# An antibody Fv against a Lachnospiraceae DUF3343 protein

The target is a DUF3343 domain-containing protein from Lachnospiraceae, possibly just one domain of it. Its site spans two helices, a strand near the C-terminus and the adjoining loops.

Target sequence: MHQMDYYYILAFENTRDAMTALSLSREQIRALIMPIPSDISSGCGLALRFPDSTEEQILSFCQKLDFPCTLYKMVTAKVNGRRAVTKLFQQQHS

Starting Fv: VH: EVQLQQSGAELVRPGALVKLSCKASGFIFTELFIHWVKQRPEQGLEWIGWIYAASGSTIYDPRFRGKASITADTSSNTAYLQLSSLTSEDAAVYYCATPVRRGGLRLEYWGQGTTLTVSA VL: DIQMTQSPSSLFASLGGKVTITCKASQDIQNFLAWFQHKPGKGPRLLIHYSKKLAPGIPSRFSGSGSGRDYSFSISNLEPEDIATYYCLQSFDYWTFGGGTKLEIK

Backbone model:
């Protein structure tokens, strides 16, 4: 399986949490802020993408966050203009 | 309301294999990271690894690779720690733990521990 | 791999007194440090997370401080219930416990 077969996208409820996660990612894991893909339904227009990390590394980073977020695995290939999306991890309000 | 309940004490022979269990209740199991921790009186606490229950993804401390195998069964809401090729060094109390979801890396919930004895 | 050096390994104190335990990491761990109380026959109890934040239900006589590589944990107004072994845990890269501090009260 190619490393480019999936995109890992972390979505948030609001922009403040997205920017907090981006700040925390520095010196730990490479993360890119981006507009949330249309394939993902979310209340916030910003997301993080993790281009160079394994699923386990990304999950380890997600454990460090203390606010709601959802990690998606999105297939790189499009079928009828859309990519398949799977939730890998979700942290909700307690 | 929430609980991690571990299997009972084990007495095993050197060279054998054992599988310890940790049942989660009151949680959404597929959202959990389940950590395993080894406790020996003179060596204190040692982190073994974790599993993310939804995907089965695991990370291990390098010292436990080849010794420990962590699995999860989402149909029974149970995580397992398997220890192979047992020696006296494996005799310990083993804990499972899970972080509070909104606490980040807070290992707030712990099982009661399972005592493993290895008799020569 | 991050090593945690916890000091002292054991300690005696008086009721009502104050004690301080330290943990030093082999590298900057950016406050990803927790403190646990462990008593025989029970699972560890989380006291402090993110170096200084009290866990729910933990009295304010427990406190944590520090940053970078150097972290401290203190208990003031010591009570008999505080007899336990205390551990730090770093969670910045993998998870590593300190060696523990056994607290006895005279």
């Amino acid at each position: 399986m190619h490393q480019m077969d999936y995109y890992y996208i972390l979505a948030f409820e609001n922009t403040r949490d997205a920017m907090t996660a981006l700040s925390l990612s520095r010196e730990q894991i490479r993360a890119l802020i981006m507009p949330i893909p249309s394939d993902i339904s979310s209340g916030c227009g910003l997301a993080l993408r993790f281009p160079d990390s394994t699923e386990e590394q990304i999950l380890s980073f997600c454990q460090k966050l203390d606010f709601p977020c959802t990690l998606y695995k999105m297939v790189t290939a499009k079928v009828n203009g859309r990519r398949a999306v799977t939730k890998l991890f979700q942290q909700q309000h307690s | 309301e929430v609980q991690l309940q571990q299997s009972g004490a084990e007495l095993v022979r050197p060279g054998a294999l054992v599988k310890l269990s940790c049942k989660a209740s009151g949680f959404i199991f597929t959202e959990l990271f389940i950590h395993w921790v080894k406790q020996r009186p003179e060596q204190g606490l040692e982190w073994i690894g974790w599993i993310y229950a939804a995907s089965g993804s695991t990370i291990y401390d390098p010292r436990f690779r080849g010794k420990a195998s962590i699995t999860a069964d989402t149909s029974s809401n149970t995580a397992y720690l398997q220890l192979s090729s047992l020696t006296s060094e494996d005799a310990a109390v083993y804990y499972c733990a899970t972080p509070v979801r909104r606490g980040g890396l807070r290992l707030e919930y712990w099982g009661q521990g399972t005592t493993l004895t290895v008799s020569a | 791999d991050i090593q945690m050096t916890q000091s002292p390994s054991s300690l005696f104190a008086s009721l009502g007194g104050k004690v301080t335990i330290t943990c030093k990491a082999s590298q900057d761990i950016q406050n990803f440090l927790a403190w646990f109380q462990h008593k025989p026959g029970k699972g560890p109890r989380l006291l402090i997370h993110y170096s200084k934040k009290l866990a729910p239900g933990i009295p304010s006589r427990f406190s944590g401080s520090g940053s970078g590589r150097d972290y401290s944990f203190s208990i003031s107004n010591l009570e008999p219930e505080d007899i336990a072994t205390y551990y730090c845990l770093q969670s910045f890269d993998y998870w590593t416990f300190g060696g523990g501090t056994k607290l006895e009260i005279k």

One target helix presents Leu24, Glu27 and Gln28. The other presents Glu55, Glu56, Leu59, Ser60, Gln63 and Lys64, then leads into a loop at Asp66. The strand contributes Leu88 through Gln91, followed by a tail ending at Ser94.

Binder residues are labelled HC (heavy chain) or LC (light chain), and unlabelled residues belong to the target. Numbering is sequential along each chain. All structures and effects on binding described here come from computation, with no experiment behind them. Each design is built on and compared with the baseline, the best design up to that point.

## The aromatic core and its edges

Design 1 swaps HC Trp50 to His, in CDR-H2, where the indole rests on Leu59 and Ser60. Predicted affinity falls sharply, and the complex cannot be modelled reliably. The smaller, more polar ring probably covers this partly hydrophobic stretch of helix less well.

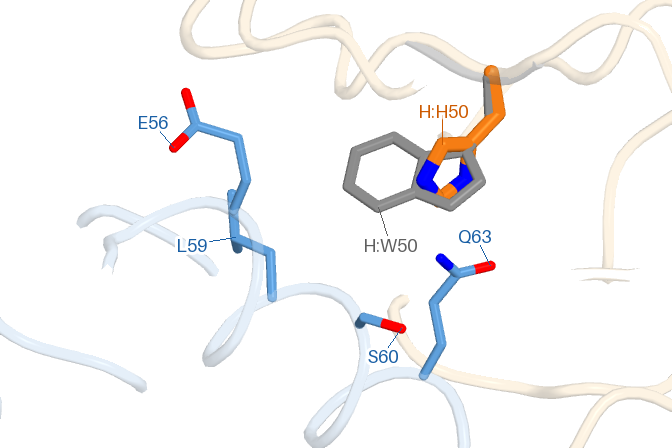
HC Trp50 to His, overlaid on the baseline pose, with the old side chain gray, the new one orange and target Glu56, Leu59, Ser60 and Gln63 blue. Only one of the repeated predictions is pictured each time, with dashes for its possible hydrogen bonds; some don't hold up in repeat predictions, and the text doesn't count them.

Design 2 combines HC Arg102 to Ser with LC Phe92 to Ile. The arginine, in CDR-H3, lies against Ser94. The phenylalanine, in CDR-L3, contacts Gln28 and hydrogen-bonds through its backbone to Lys64. The pair comes out behind in the prediction. No dependable structure emerges, and the cost cannot be assigned to either swap.

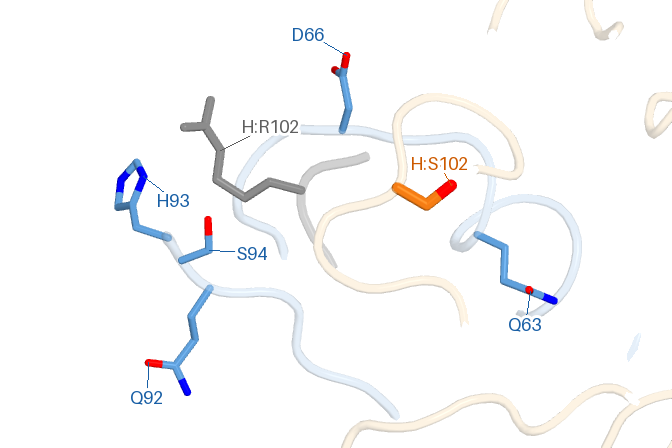
HC Arg102 to Ser, overlaid on the baseline pose near target Gln92, His93 and Ser94.

Design 3 changes HC Tyr52 to Trp and HC Leu105 to Ile. The CDR-H2 tyrosine bridges helix and strand, touching Leu59, Leu88 and Phe89 and hydrogen-bonding to the Leu88 backbone. The CDR-H3 leucine meets Gln63 and Lys64. This is a much poorer predicted binder, with no settled placement on the target. The indole may be too bulky for the junction, or the branching of isoleucine may disturb CDR-H3.

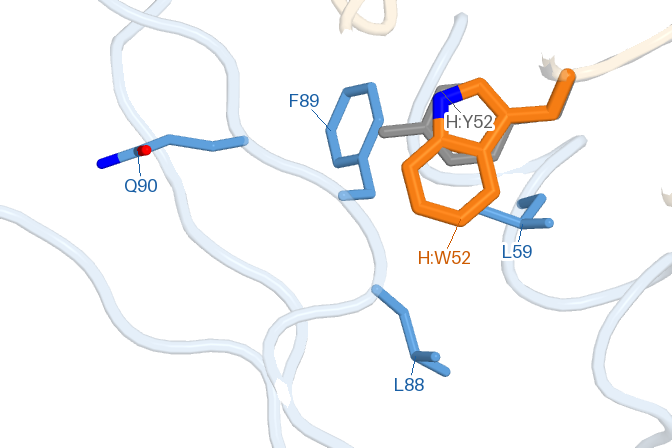
HC Tyr52 to Trp, overlaid on the baseline pose beside target Leu59, Leu88, Phe89 and Gln90.

In design 4 the swap is HC Phe33 to Leu, at a CDR-H1 ring nestled among Leu59, Gln63 and Phe89. It underperforms badly in silico, and its binding mode is uncertain. Leucine is still hydrophobic, so the size and flat face of the ring seem to matter too.

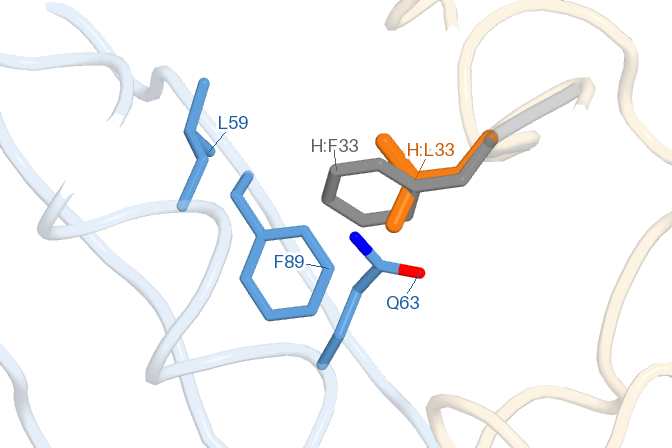
HC Phe33 to Leu, overlaid on the baseline pose among target Leu59, Gln63 and Phe89.

Design 5 takes LC Phe32 to Ala. This CDR-L1 ring reaches both helices, at Leu24 and Lys64. Predicted affinity falls, and the model offers no trustworthy arrangement. A methyl group presumably cannot span the leucine and the aliphatic stem of the lysine.

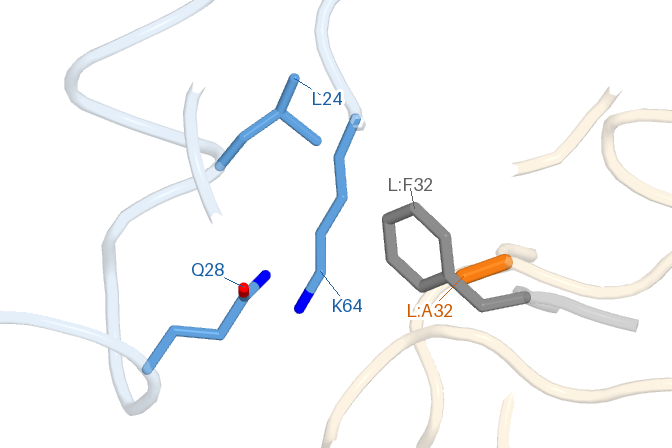
LC Phe32 to Ala, with target Leu24, Gln28 and Lys64.

Design 6 pairs HC Tyr52 to His with HC Ala54 to Leu. The tyrosine sits against Leu59, Leu88 and Phe89, while the nearby alanine only grazes Leu88. The prediction is about level with the baseline, which remains the starting Fv. HC His52 keeps the Leu59 contact and the hydrogen bond to the Leu88 backbone but gives up packing against the strand. HC Leu54 now covers Leu88, which may make up the difference.

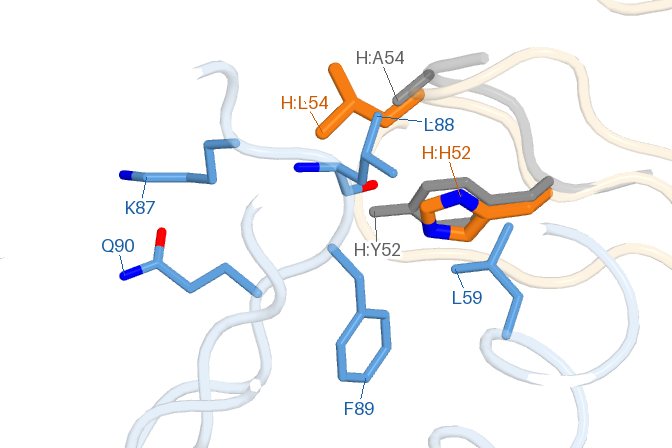
HC Tyr52 to His and HC Ala54 to Leu, with target Leu59, Leu88 and Phe89.

## The acidic patches on the helices

Design 7 carries LC Gln30 to Lys and LC Phe92 to Ile. The CDR-L1 glutamine only brushes Glu27 and Gln28, while the phenylalanine has its Gln28 contact and backbone hydrogen bond to Lys64. The design is a better predicted binder, and both swaps enter the baseline. LC Lys30 forms a salt bridge with Glu27, and LC Ile92 keeps the backbone bond while packing against Gln28 and Lys64. The charge pair is the likelier source of the gain, since the isoleucine also appears in design 2, but neither swap is tested alone.

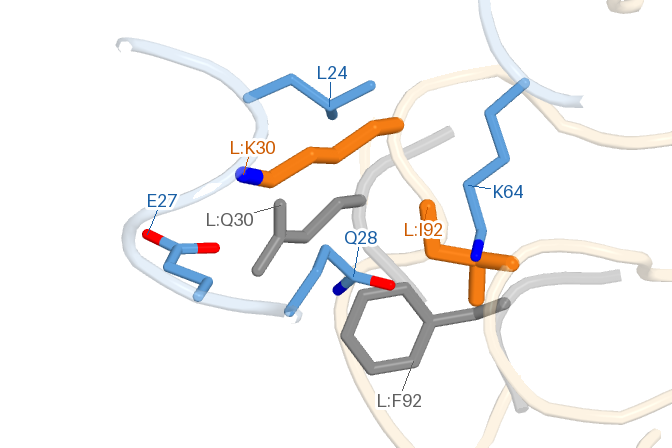
LC Gln30 to Lys and LC Phe92 to Ile, with target Leu24, Glu27, Gln28 and Lys64.

Design 8 swaps HC Ser55 to Pro, at a CDR-H2 serine that hydrogen-bonds to target Glu55. It comes out far behind in the prediction, without a reliable pose. Proline has neither a hydroxyl nor a backbone NH to offer the carboxylate, and its rigid ring may also distort the loop.

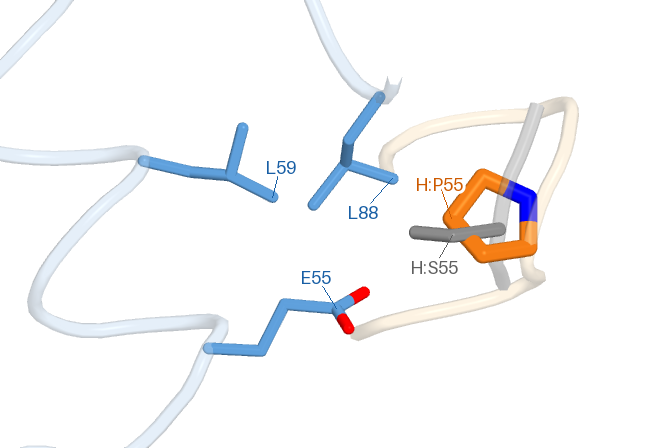
HC Ser55 to Pro, overlaid on the baseline pose near target Glu55, Leu59 and Leu88.

Design 9 joins HC Glu31 to Gly with HC Ile59 to Tyr. The CDR-H1 glutamate has no lasting contact with the target, and the CDR-H2 isoleucine leans on Glu56. Predicted affinity rises, so both swaps are carried forward. HC Tyr59 reaches Ser60 as well as Glu56, and HC Trp50 picks up packing against Glu56 as HC Ser57 loses it. HC Gly31 makes no steady contact either. Broader coverage of the helix could explain the gain, but so could removing a negative charge from a binder facing several acidic residues.

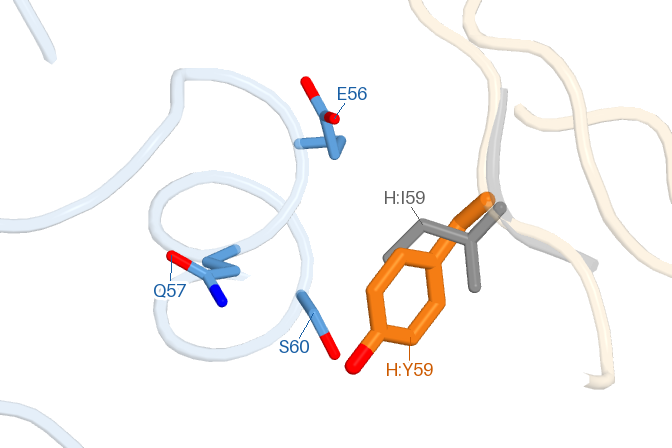
HC Ile59 to Tyr, with target Glu56, Gln57 and Ser60.

## The helix face from Leu59 to Lys64

Design 10 changes HC Gly103 to Tyr, at a CDR-H3 position that only skims Gln63 and Gln91. Predicted affinity holds about steady, and the swap is not kept. The new ring lies against Lys64 and Asp66, but these added contacts bring no clear benefit here.

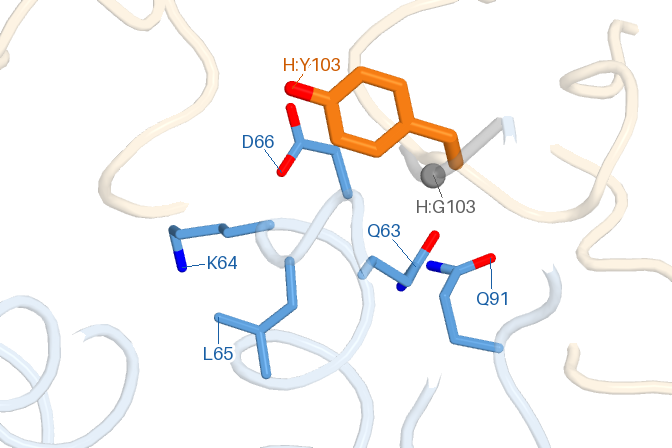
HC Gly103 to Tyr, with target Gln63, Lys64, Asp66 and Gln91.

Design 11 combines HC Tyr52 to Glu with HC Gly104 to Ser. The tyrosine occupies the junction of Leu59, Leu88 and Phe89, and the CDR-H3 glycine shares a backbone-to-backbone hydrogen bond with Gln63. The result is a far poorer predicted binder that cannot be placed with confidence. A carboxylate probably suits that hydrophobic patch poorly, and a side chain on the glycine may crowd the close backbone approach. Either could be responsible.

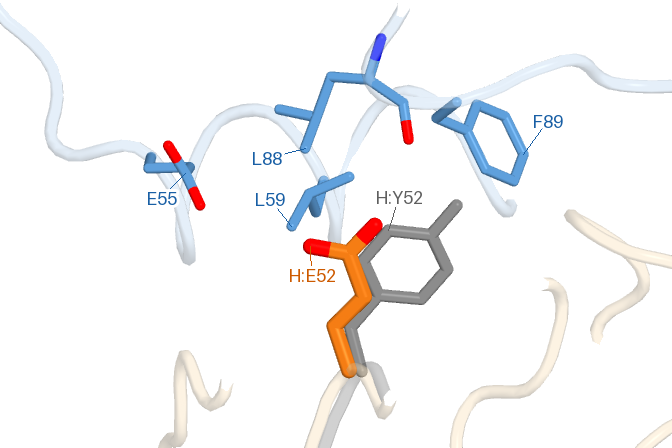
HC Tyr52 to Glu, overlaid on the baseline pose beside target Glu55, Leu59, Leu88 and Phe89.

Design 12 makes the swaps HC Trp50 to Phe and HC Gly104 to Phe. In this baseline the indole covers Glu56, Leu59 and Ser60, and the glycine holds its backbone bond to Gln63. Predicted affinity drops steeply, leaving no dependable structure to inspect. A smaller ring at HC position 50 echoes design 1 and loss of the glycine echoes design 11, so both are plausible causes.

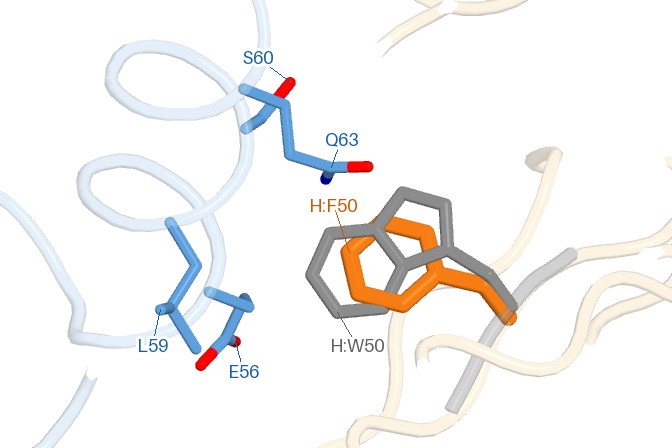
HC Trp50 to Phe, overlaid on the baseline pose with target Glu56, Leu59, Ser60 and Gln63.

Design 13 takes HC Phe33 to Gln, replacing the ring that touches Leu59, Gln63 and Phe89. It underperforms by a wide margin in silico, and its pose is unresolved. Neither this polar amide nor the earlier leucine substitutes for phenylalanine, which suggests that the spot needs an aromatic ring.

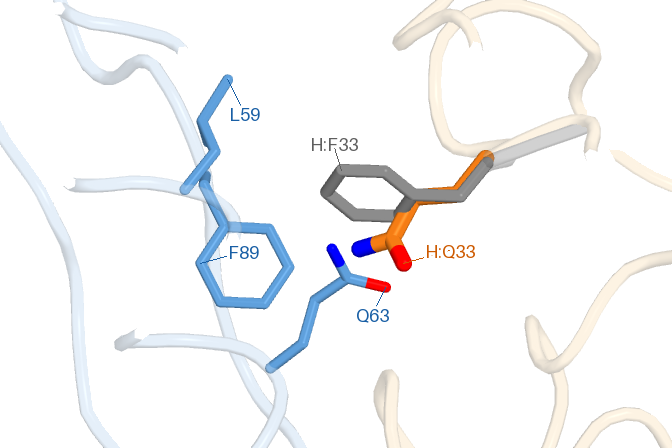
HC Phe33 to Gln, overlaid on the baseline pose among target Leu59, Gln63 and Phe89.

## CDR-L3, CDR-H3 and the rim of the site

Design 14 swaps LC Ile92 to Trp. The isoleucine contacts Gln28 and Lys64, with a backbone hydrogen bond to the latter. This design outperforms the baseline in silico and replaces it. LC Trp92 retains those interactions, extends to Leu24 and Glu27, and adds a hydrogen bond from its backbone to Gln28. As the only change, it earns the credit, probably because the broad indole fills more of the space between the helices.

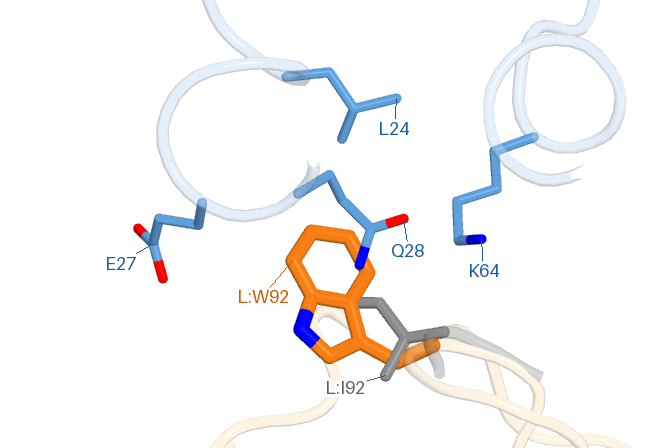
LC Ile92 to Trp, with target Leu24, Glu27, Gln28 and Lys64.

Design 15 pairs HC Tyr59 to Ile with LC Trp95 to Tyr. In the current model the tyrosine rests on Glu56, and the CDR-L3 tryptophan makes only glancing contact with Ser60 and Gln63. The prediction is essentially a tie, and the baseline stands. HC Ile59 still meets Glu56, and LC Tyr95 just brushes Gln63. HC Ser57 regains its Glu56 contact, while HC Trp50 loses its packing against Leu59. Both swapped positions appear tolerant, which cautions against crediting the tyrosine alone for design 9.

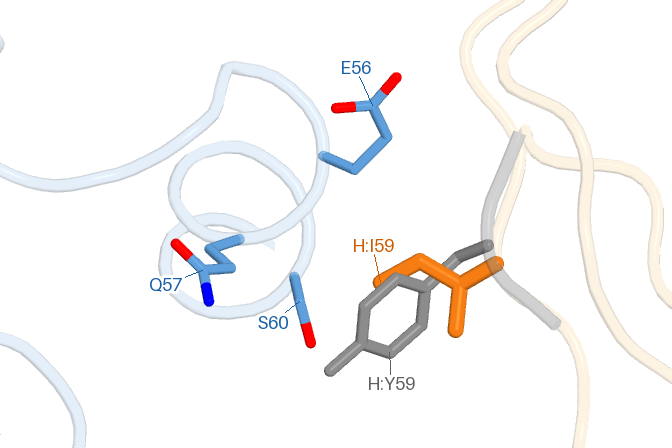
HC Tyr59 to Ile, with target Glu56, Gln57 and Ser60.

In design 16 the swap is HC Arg102 to Ser, at a residue whose backbone now hydrogen-bonds to Gln91. Predicted affinity hardly moves, and the arginine stays. The serine lightly touches Phe89, Gln90 and Gln91. The long charged side chain seems dispensable in this baseline, although that does not settle its role in design 2.

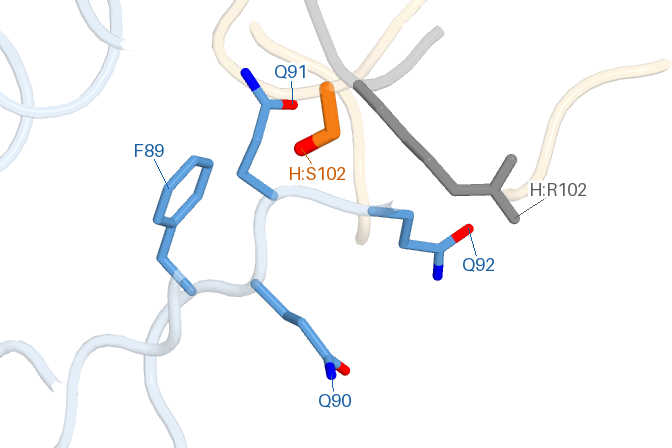
HC Arg102 to Ser, with target Phe89, Gln90, Gln91 and Gln92.

Design 17 changes HC Gly103 to Tyr, with the glycine now only grazing Gln91. It comes out ahead in the prediction and becomes the baseline. The ring again lies against Lys64 and Asp66. Elsewhere, HC His35 gains a hydrogen bond to Gln63, and HC Arg101 bonds through its backbone to Gln91 and contacts Ser94, while HC Leu105 loses its packing against Gln63 and Lys64. The same swap is neutral in design 10, whose sequence differs only at LC position 92. HC Tyr103 and LC Trp92 both touch Lys64, so together they may seat CDR-H3 more favorably.

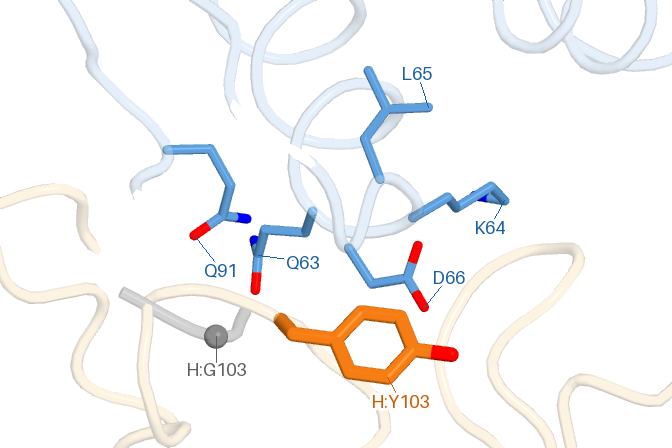
HC Gly103 to Tyr, with target Gln63, Lys64, Leu65, Asp66 and Gln91.

## The whole interface

Design 17 is the best overall, a far better predicted binder than the starting Fv, with a confidently modelled interface. Relative to the start it carries HC Glu31 to Gly, HC Ile59 to Tyr, HC Gly103 to Tyr, LC Gln30 to Lys and LC Phe92 to Trp.

Its sequence: VH: EVQLQQSGAELVRPGALVKLSCKASGFIFTGLFIHWVKQRPEQGLEWIGWIYAASGSTYYDPRFRGKASITADTSSNTAYLQLSSLTSEDAAVYYCATPVRRYGLRLEYWGQGTTLTVSA VL: DIQMTQSPSSLFASLGGKVTITCKASQDIKNFLAWFQHKPGKGPRLLIHYSKKLAPGIPSRFSGSGSGRDYSFSISNLEPEDIATYYCLQSWDYWTFGGGTKLEIK

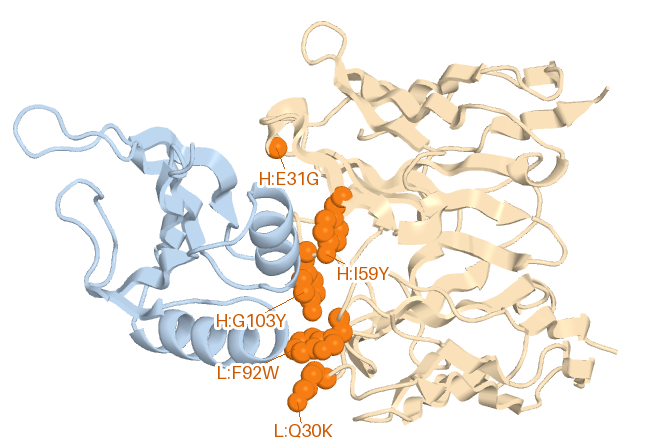
The whole final complex, with the target pale blue, the binder pale orange and the side chains that differ from the start as orange spheres.

The predictions favor an aromatic core over the target patch formed by Leu59, Leu88 and Phe89. That means phenylalanine at HC position 33, tryptophan at HC position 50, and a ring at HC position 52 that can hydrogen-bond to the Leu88 backbone. Tyrosine serves there, as does histidine when accompanied by HC Leu54. They also favor a second group of rings around Lys64, made up of LC Phe32, LC Trp92 and HC Tyr103, with the tyrosine helping only once that tryptophan is present.

Around the rings, the preferred design matches polar groups to the target. LC Lys30 pairs with Glu27, HC Ser55 and HC Ser57 hydrogen-bond to Glu55, and HC His35 and the HC Gly104 backbone hold Gln63. HC positions 59 and 102 and LC position 95 appear to allow some variation.

The predictions argue against shrinking HC Phe33, HC Trp50 or LC Phe32, and against proline at HC position 55. On the weaker evidence of paired swaps, they also disfavor glutamate or tryptophan at HC position 52 and adding a side chain to HC Gly104.